# Side-chain replacements in a minibinder against Aste57867_19251

The target was the Aste57867_19251 protein from Saprolegniaceae.

Target sequence: MVMPVVYEVLNRCADAAAAAALLKYMQEGHHEDMLNTGCFTKSEFEQCAPTIFRSRYVAATQADLDRYLAEHAAAMRDDFQVQFPTGEVVCERMTWTSIGSFGDTAHQ

Starting binder sequence: LEAALRRLYRRLERRSRERGVPPPIPEETFLRMARRRAEAYGVDPSSEEAVEVFGELIKVVFADLRLTDEEAREFVREALGA

Predicted starting complex, target first:
Amino acid sequence: MVMPVVYEVLNRCADAAAAAALLKYMQEGHHEDMLNTGCFTKSEFEQCAPTIFRSRYVAATQADLDRYLAEHAAAMRDDFQVQFPTGEVVCERMTWTSIGSFGDTAHQ
Amino acid sequence: LEAALRRLYRRLERRSRERGVPPPIPEETFLRMARRRAEAYGVDPSSEEAVEVFGELIKVVFADLRLTDEEAREFVREALGA
Repeated sequence: MVMPVVYEVLNRCADAAAAAALLKYMQEGHHEDMLNTGCFTKSEFEQCAPTIFRSRYVAATQADLDRYLAEHAAAMRDDFQVQFPTGEVVCERMTWTSIGSFGDTAHQ
Repeated sequence: LEAALRRLYRRLERRSRERGVPPPIPEETFLRMARRRAEAYGVDPSSEEAVEVFGELIKVVFADLRLTDEEAREFVREALGA
């Protein structure tokens, strides 16, 4: 069984204005655009502080994430850079590979 | 502007198919990116500055076509000129 991979982007905003702009950007189409690449099966947009946000994109396989990175990431990152050109939103990107899943009784 | 951007996307998507390169992002994503880019640069979509702005966008989105700057501008001019 091939395990899903999570592509995570953490956004740290410089101030309230940058946070408001990021919120608008994410809620007004960006997650839809990411899902429409066909590389991800779902996404989550989360907040832990007034100026700190996280996007999580679940790829069914590593190959799906590799395809996103090879075919789509450059355009998506360019779009983001155009919207936030001055470093007002700092991005941290990482991938998570599932090592185990607990509490899913439908498969046991 | 929407109609012109859809013509732009569709001509480039056709060119990609003709050359056997990977499919582009979906049309609606392209339109959203184009509108955001015009707004971010403060460019009137009907202006000559728009030719440069959308030319840069299509070079990134359709990178596998390896368009020159002049080729990109020509695609944009044709779409906006209708």

All structures and binding outcomes described here were predicted by computer rather than measured.

## 1. P22A+M33F

In the starting binder, the first reference, loop residue P22 grazed target E71, while M33 in helix 2 rested against target A75, M76 and D79. With P22A+M33F, the modelled complex seemed more tightly bound, and this design became the reference.

F33 kept the methionine's partners, A22 made no steady contact, and binder P26 eased away from target N36. A rigid aromatic ring may have covered this partly nonpolar patch better, although the two replacements were not tested separately.

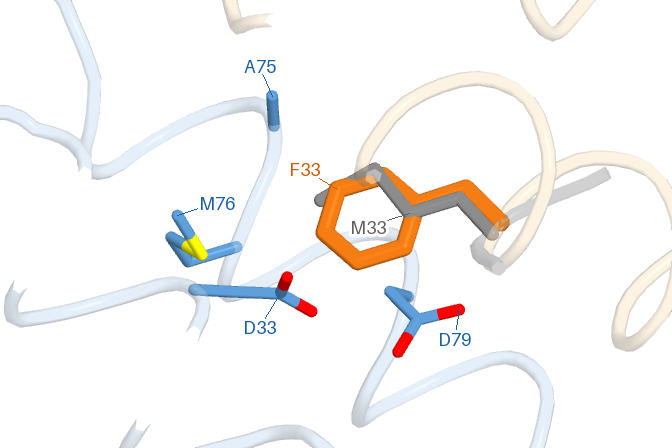
M33F, with the old side chain in gray, the new one in orange, and target D33, A75, M76 and D79 in blue. Each close-up shows one of several predicted models, with close polar atoms joined by dashes; a bond that most other predictions lack is treated as absent in the text.

## 2. V60N+V61A

In binder helix 3, V60 lay against target D78 and V61 brushed target A75. The pair of replacements amounted to a predicted downgrade to binding and was not kept.

N60 hydrogen-bonded to target D78, A61 still skimmed target A75, and binder P26 settled back onto target N36. The new hydrogen bond perhaps failed to repay the loss of nonpolar surface across the two positions.

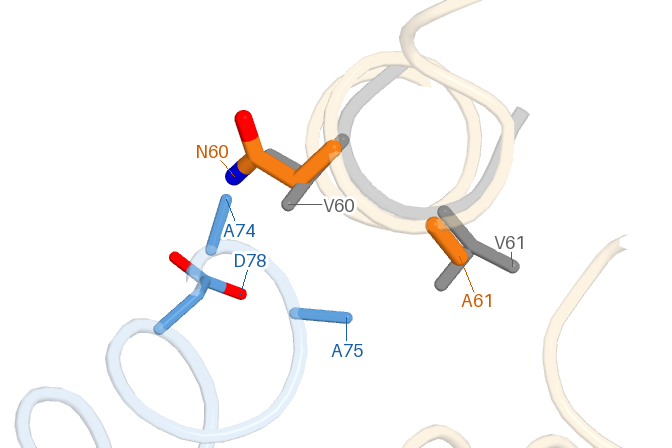
V60N+V61A beside target A74, A75 and D78.

## 3. R36K+L57Q

R36 in binder helix 2 contacted target Y25 and Q83, hydrogen-bonded to the target E28 backbone and formed a salt bridge with target D79. Its own backbone also bonded to target Q83. L57 in helix 3 had no steady partner. The variant's predicted engagement with the target faded sharply, and the reference stood.

K36 kept the salt bridge and leaned on target V82 but lost the arginine's other partners, while Q57 only grazed target D78. Binder V61 closed on target A75, but binder T29 and R32 let go of target D33 and G29, respectively. Positive charge alone probably could not substitute for arginine's broad, hydrogen-bonding guanidinium group.

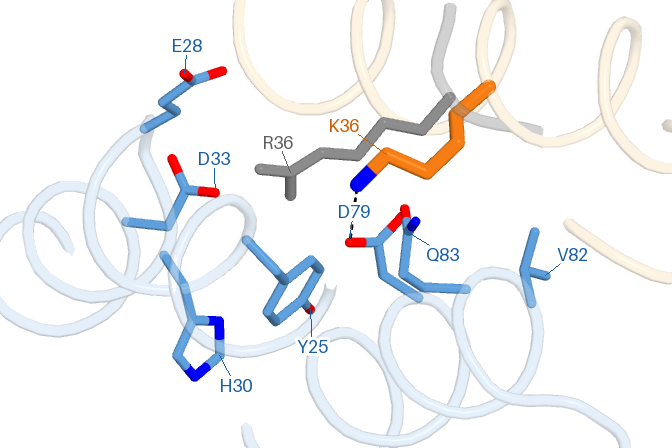
R36K among target residues including Y25, E28, D79, V82 and Q83.

## 4. F33V+V60T

Binder F33 covered target A75, M76 and D79, and binder V60 met target D78. With F33V+V60T, the computed complex seemed far more loosely bound, and the design was dropped.

No reliable bound arrangement emerged, so new contacts could not be assigned. Valine may have been too short to span the ring's patch, and threonine added polarity nearby. Either could have contributed.

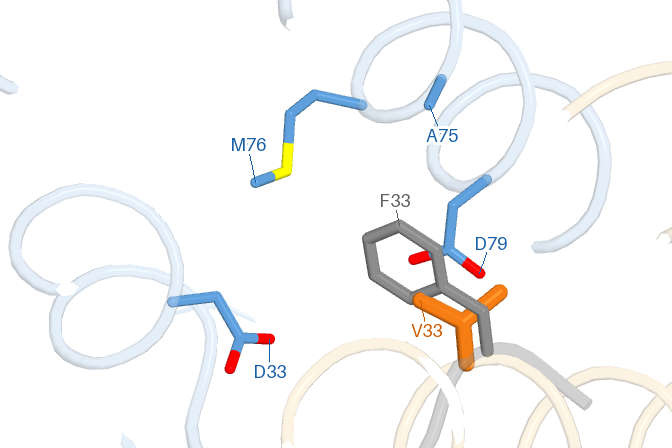
F33V with target D33, A75, M76 and D79.

## 5. R32E

R32 in binder helix 2 lay along target G29 and D33 and formed salt bridges with target E32 and D33. R32E ranked as a large downgrade to predicted binding and was discarded.

The binder could no longer be placed with confidence. This lone replacement showed that the position mattered, most likely because glutamate was repelled by the acidic residues that had attracted arginine.

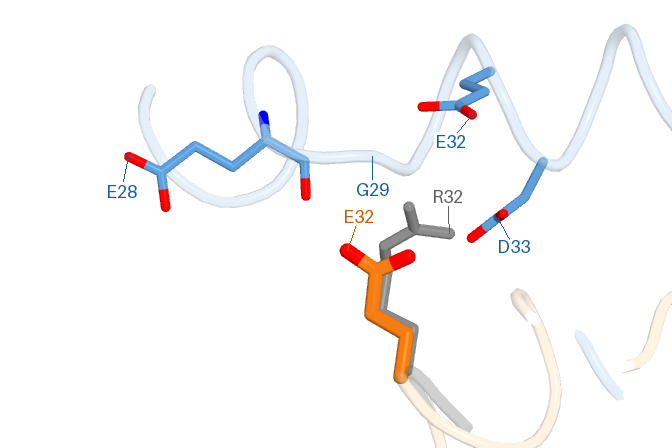
R32E, laid onto the earlier design's pose, near target E28, G29, E32 and D33.

## 6. A22V+R36M

Binder A22 had no lasting contact, whereas binder R36 reached target Y25, E28, D79 and Q83. This variant's engagement was predicted to weaken greatly, leaving the reference unchanged.

Its position on the target was uncertain. Methionine is long but lacks arginine's charge and side-chain hydrogen-bond donors, making R36M the likelier cause, though it was not isolated.

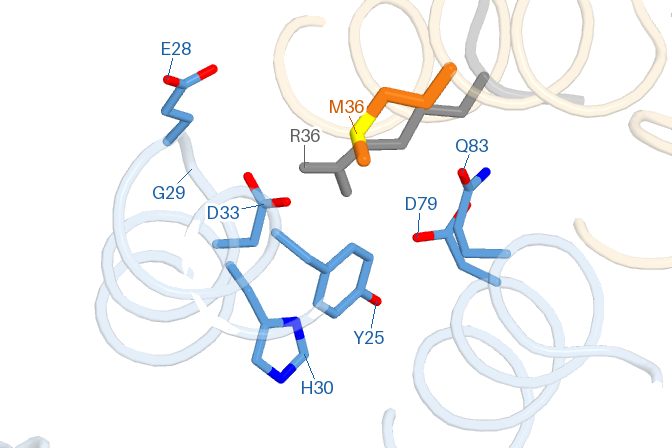
R36M among target residues including Y25, E28, D33, D79 and Q83.

## 7. F33P+V60F

Binder F33 sat against target A75, M76 and D79, with binder V60 next to target D78. With F33P+V60F, the modelled complex appeared much more loosely held, and neither replacement was retained.

There was no dependable pose to inspect. Proline removed the ring and may have distorted helix 2, while phenylalanine at position 60 may have crowded the interface.

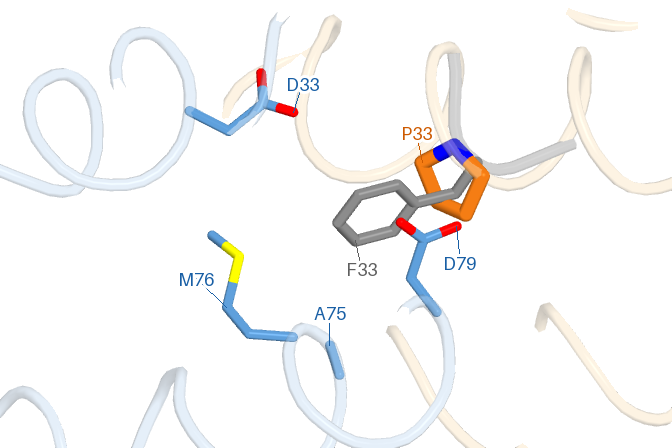
F33P, superimposed on the earlier design's pose, with target D33, A75, M76 and D79.

## 8. P26T

P26, in a binder loop, made only glancing contact with target N36. P26T counted as an upgrade to predicted binding and was carried into the new reference.

T26 touched target N36 just as lightly, so the contacts did not explain the gain. Releasing proline's backbone constraint might have let the loop position helix 2 more favorably.

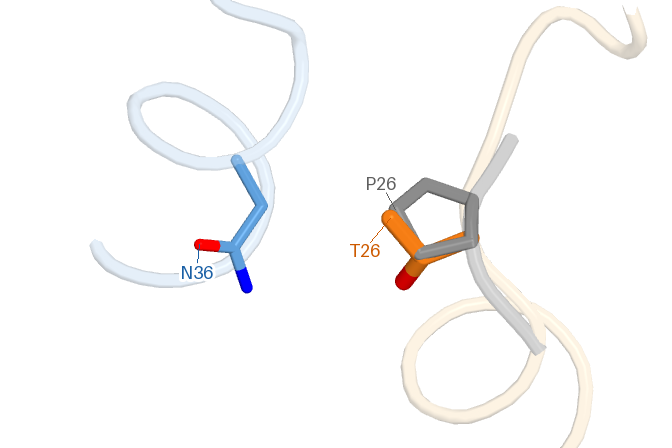
P26T beside target N36.

## 9. R17A+V60I

R17 in binder helix 1 had no steady contact, and binder V60 rested on target D78. The variant's computed engagement remained about steady, and the reference was kept.

A17 likewise had no partner, and I60 still lay against target D78. The slightly larger nonpolar side chain was apparently accommodated, with no clear benefit in this pairing.

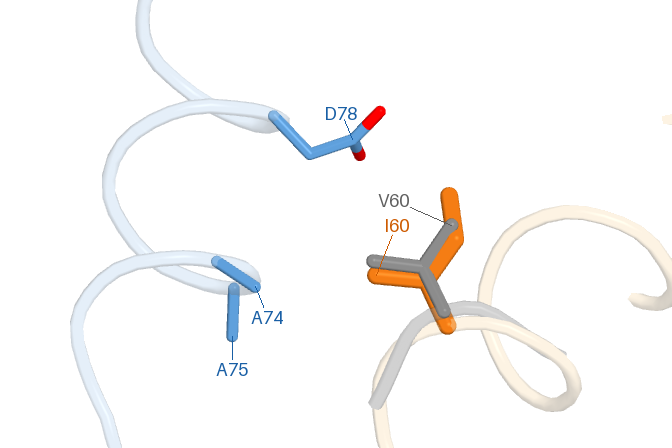
V60I with target A74, A75 and D78.

## 10. T29K+R36V

In binder helix 2, T29 touched and hydrogen-bonded to target D33, while R36 engaged target Y25, E28, D79 and Q83. T29K+R36V represented a severe predicted downgrade to binding and was set aside.

No trustworthy placement was found. Valine presumably lacked the reach and polarity to replace arginine, and lysine may have disrupted threonine's close fit despite its complementary charge. Their separate effects were unresolved.

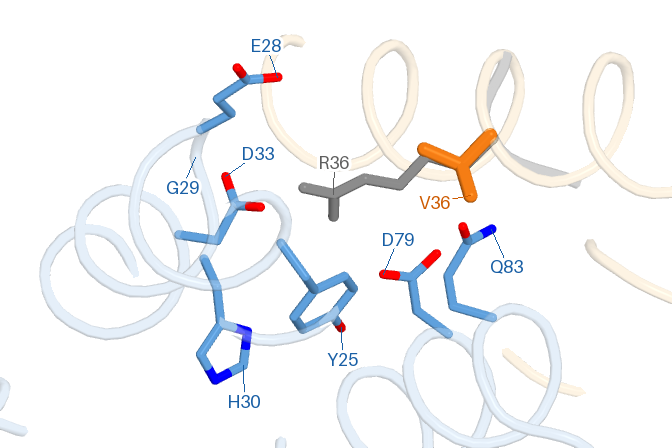
R36V, laid onto the earlier design's pose, among target residues including Y25, E28, D79 and Q83.

## 11. P23A

Binder loop residue P23 made no persistent contact with the target. With P23A, the predicted complex seemed about as tightly bound, and the reference retained proline.

A23 found no partner either, suggesting that the interface depended little on this side chain or on the rigidity it supplied.

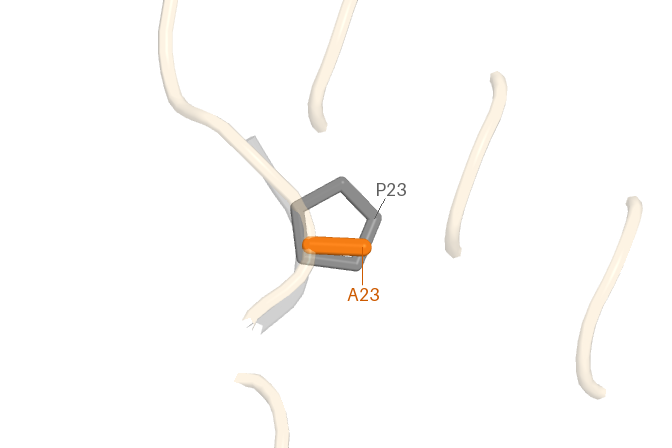
P23A, with no target residue close enough to be drawn.

## 12. R37H+V60E

R37 in binder helix 2 formed a salt bridge with target D78 and leaned on target V82. Binder V60 also adjoined target D78. The variant's expected engagement fell steeply, and it was not adopted.

H37 still met target V82 but offered target D78 a hydrogen bond in place of the salt bridge, while E60 put a negative charge beside that same aspartate. Together they probably turned local attraction into repulsion.

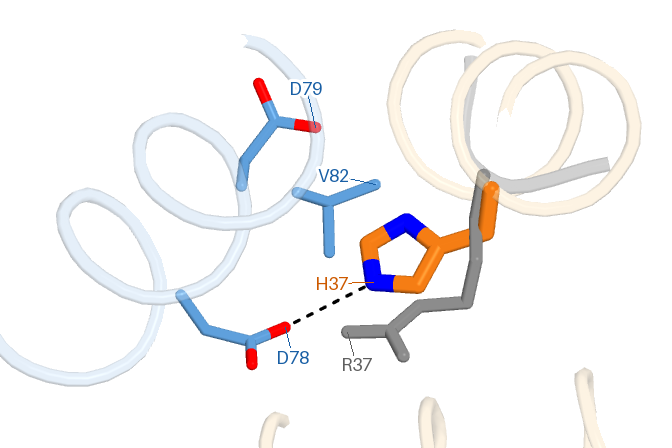
R37H with target D78, D79 and V82.

## 13. R17P+S46T

Neither binder R17 in helix 1 nor binder S46 in a loop contacted the target consistently. R17P+S46T was roughly neutral for predicted binding, and the reference stayed in place.

Both new residues remained outside the interface. Proline usually disrupts helices, but any disturbance here apparently did not spread to the binding surface.

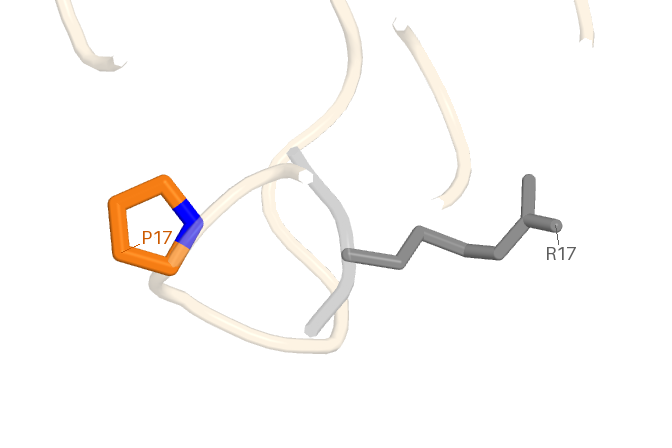
R17P, with the old binder laid onto the new pose and no target residue near enough to draw.

## 14. F33L

The binder's F33 ring spanned target A75, M76 and D79. With F33L, the modelled complex seemed more loosely bound, so phenylalanine was retained.

L33 contacted only target D79. Binder Y41 gained contact with target V82, and binder V60 with target A75, without making up the difference. Hydrophobicity alone therefore seemed insufficient, and the ring's breadth probably mattered for reaching target A75 and M76.

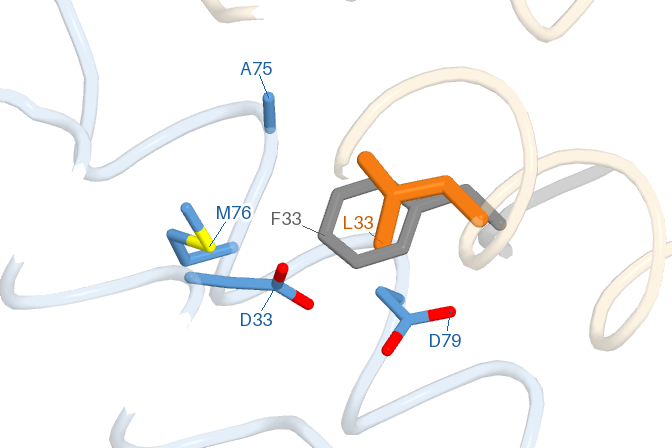
F33L beside target D33, A75, M76 and D79.

## 15. R32H+V61W

Binder R32 paired with target E32 and D33 and lay against target G29, while binder V61 lightly touched target A75. The variant's predicted engagement dropped substantially, and the reference was unchanged.

The bound arrangement could not be established. Histidine, shorter and mostly uncharged, probably forfeited the salt bridges, and tryptophan may have been too bulky for its site.

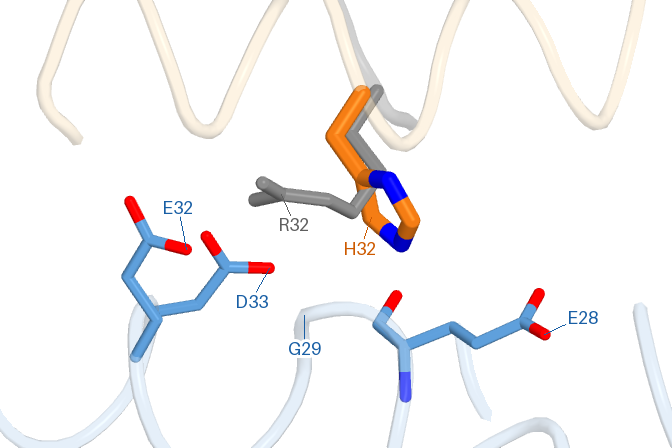
R32H, superimposed on the earlier design's pose, near target E28, G29, E32 and D33.

## 16. V60I+D64N

Binder V60 bordered target D78, and binder loop residue D64 had no steady partner. V60I+D64N amounted to a predicted upgrade to binding, and this design became the reference.

I60 reached target A75 as well as D78, N64 stayed unengaged, and binder E28 came near the like-charged target E32. Added nonpolar contact may have helped, as may removing a negative charge from a binder facing an acidic surface. Because V60I had brought no clear gain alongside R17A, it could not be credited alone.

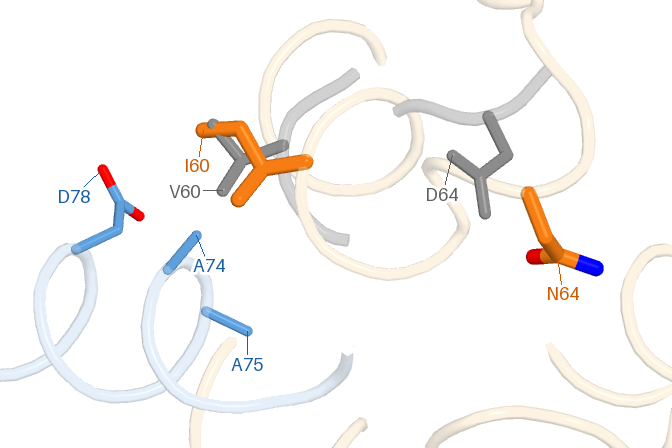
V60I+D64N with target A74, A75 and D78.

## 17. T26L+R32H

Binder T26 skimmed target N36, and binder R32 held its salt bridges with target E32 and D33. With T26L+R32H, the computed complex seemed far more loosely bound, and the design was not kept.

H32 still lay along target G29 and D33 and hydrogen-bonded to the latter, but the salt bridges were gone. L26 settled onto target N36, binder R36 paired with target D33, binder A40 met target V82, and binder E28 moved clear of target E32. The lost charge pairing at position 32 probably outweighed these gains, although T26L could also have contributed.

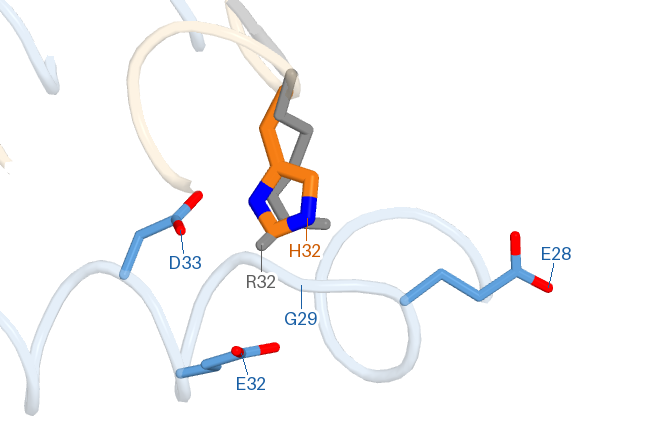
R32H beside target E28, G29, E32 and D33.

## Final design and target preferences

Design 16 was the best overall. It carried P22A+P26T+M33F+V60I+D64N and was predicted to bind far better than the starting binder, with a confidently modelled interface.

Final binder sequence: LEAALRRLYRRLERRSRERGVAPPITEETFLRFARRRAEAYGVDPSSEEAVEVFGELIKIVFANLRLTDEEAREFVREALGA

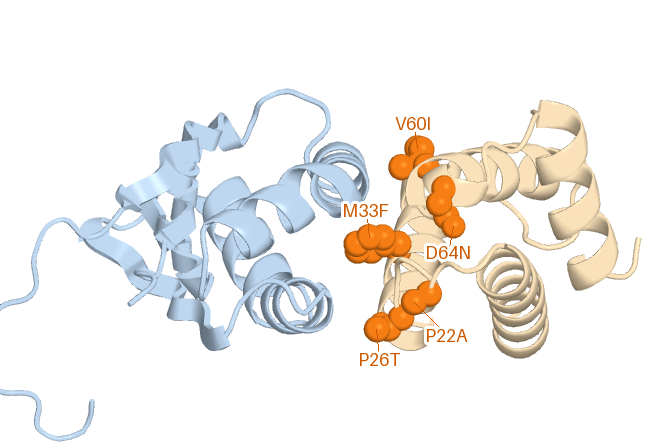
The whole final complex, with the target in pale blue, the binder in pale orange and side chains that differ from the start as orange spheres.

The predictions favored a binder whose helix 2 presented arginines to the target's acidic residues: R32 to target E32 and D33, R36 to target D79 and the E28 backbone, and R37 to target D78. The evidence was most direct for R32, since the others changed only in paired replacements. Among these charges, position 33 did best with phenylalanine over target A75 and M76, while binder T29 supplied a hydrogen bond to target D33.

Around this core, the predictions favored threonine at binder position 26 and medium-sized nonpolar residues at 60 and 61, with I60 accompanied by N64. Binder positions 17, 23 and 46 tolerated the replacements tried. The predictions argued against shortening or neutralizing the interface arginines, placing acidic side chains at 32 or 60, and exchanging F33 for leucine, valine or proline.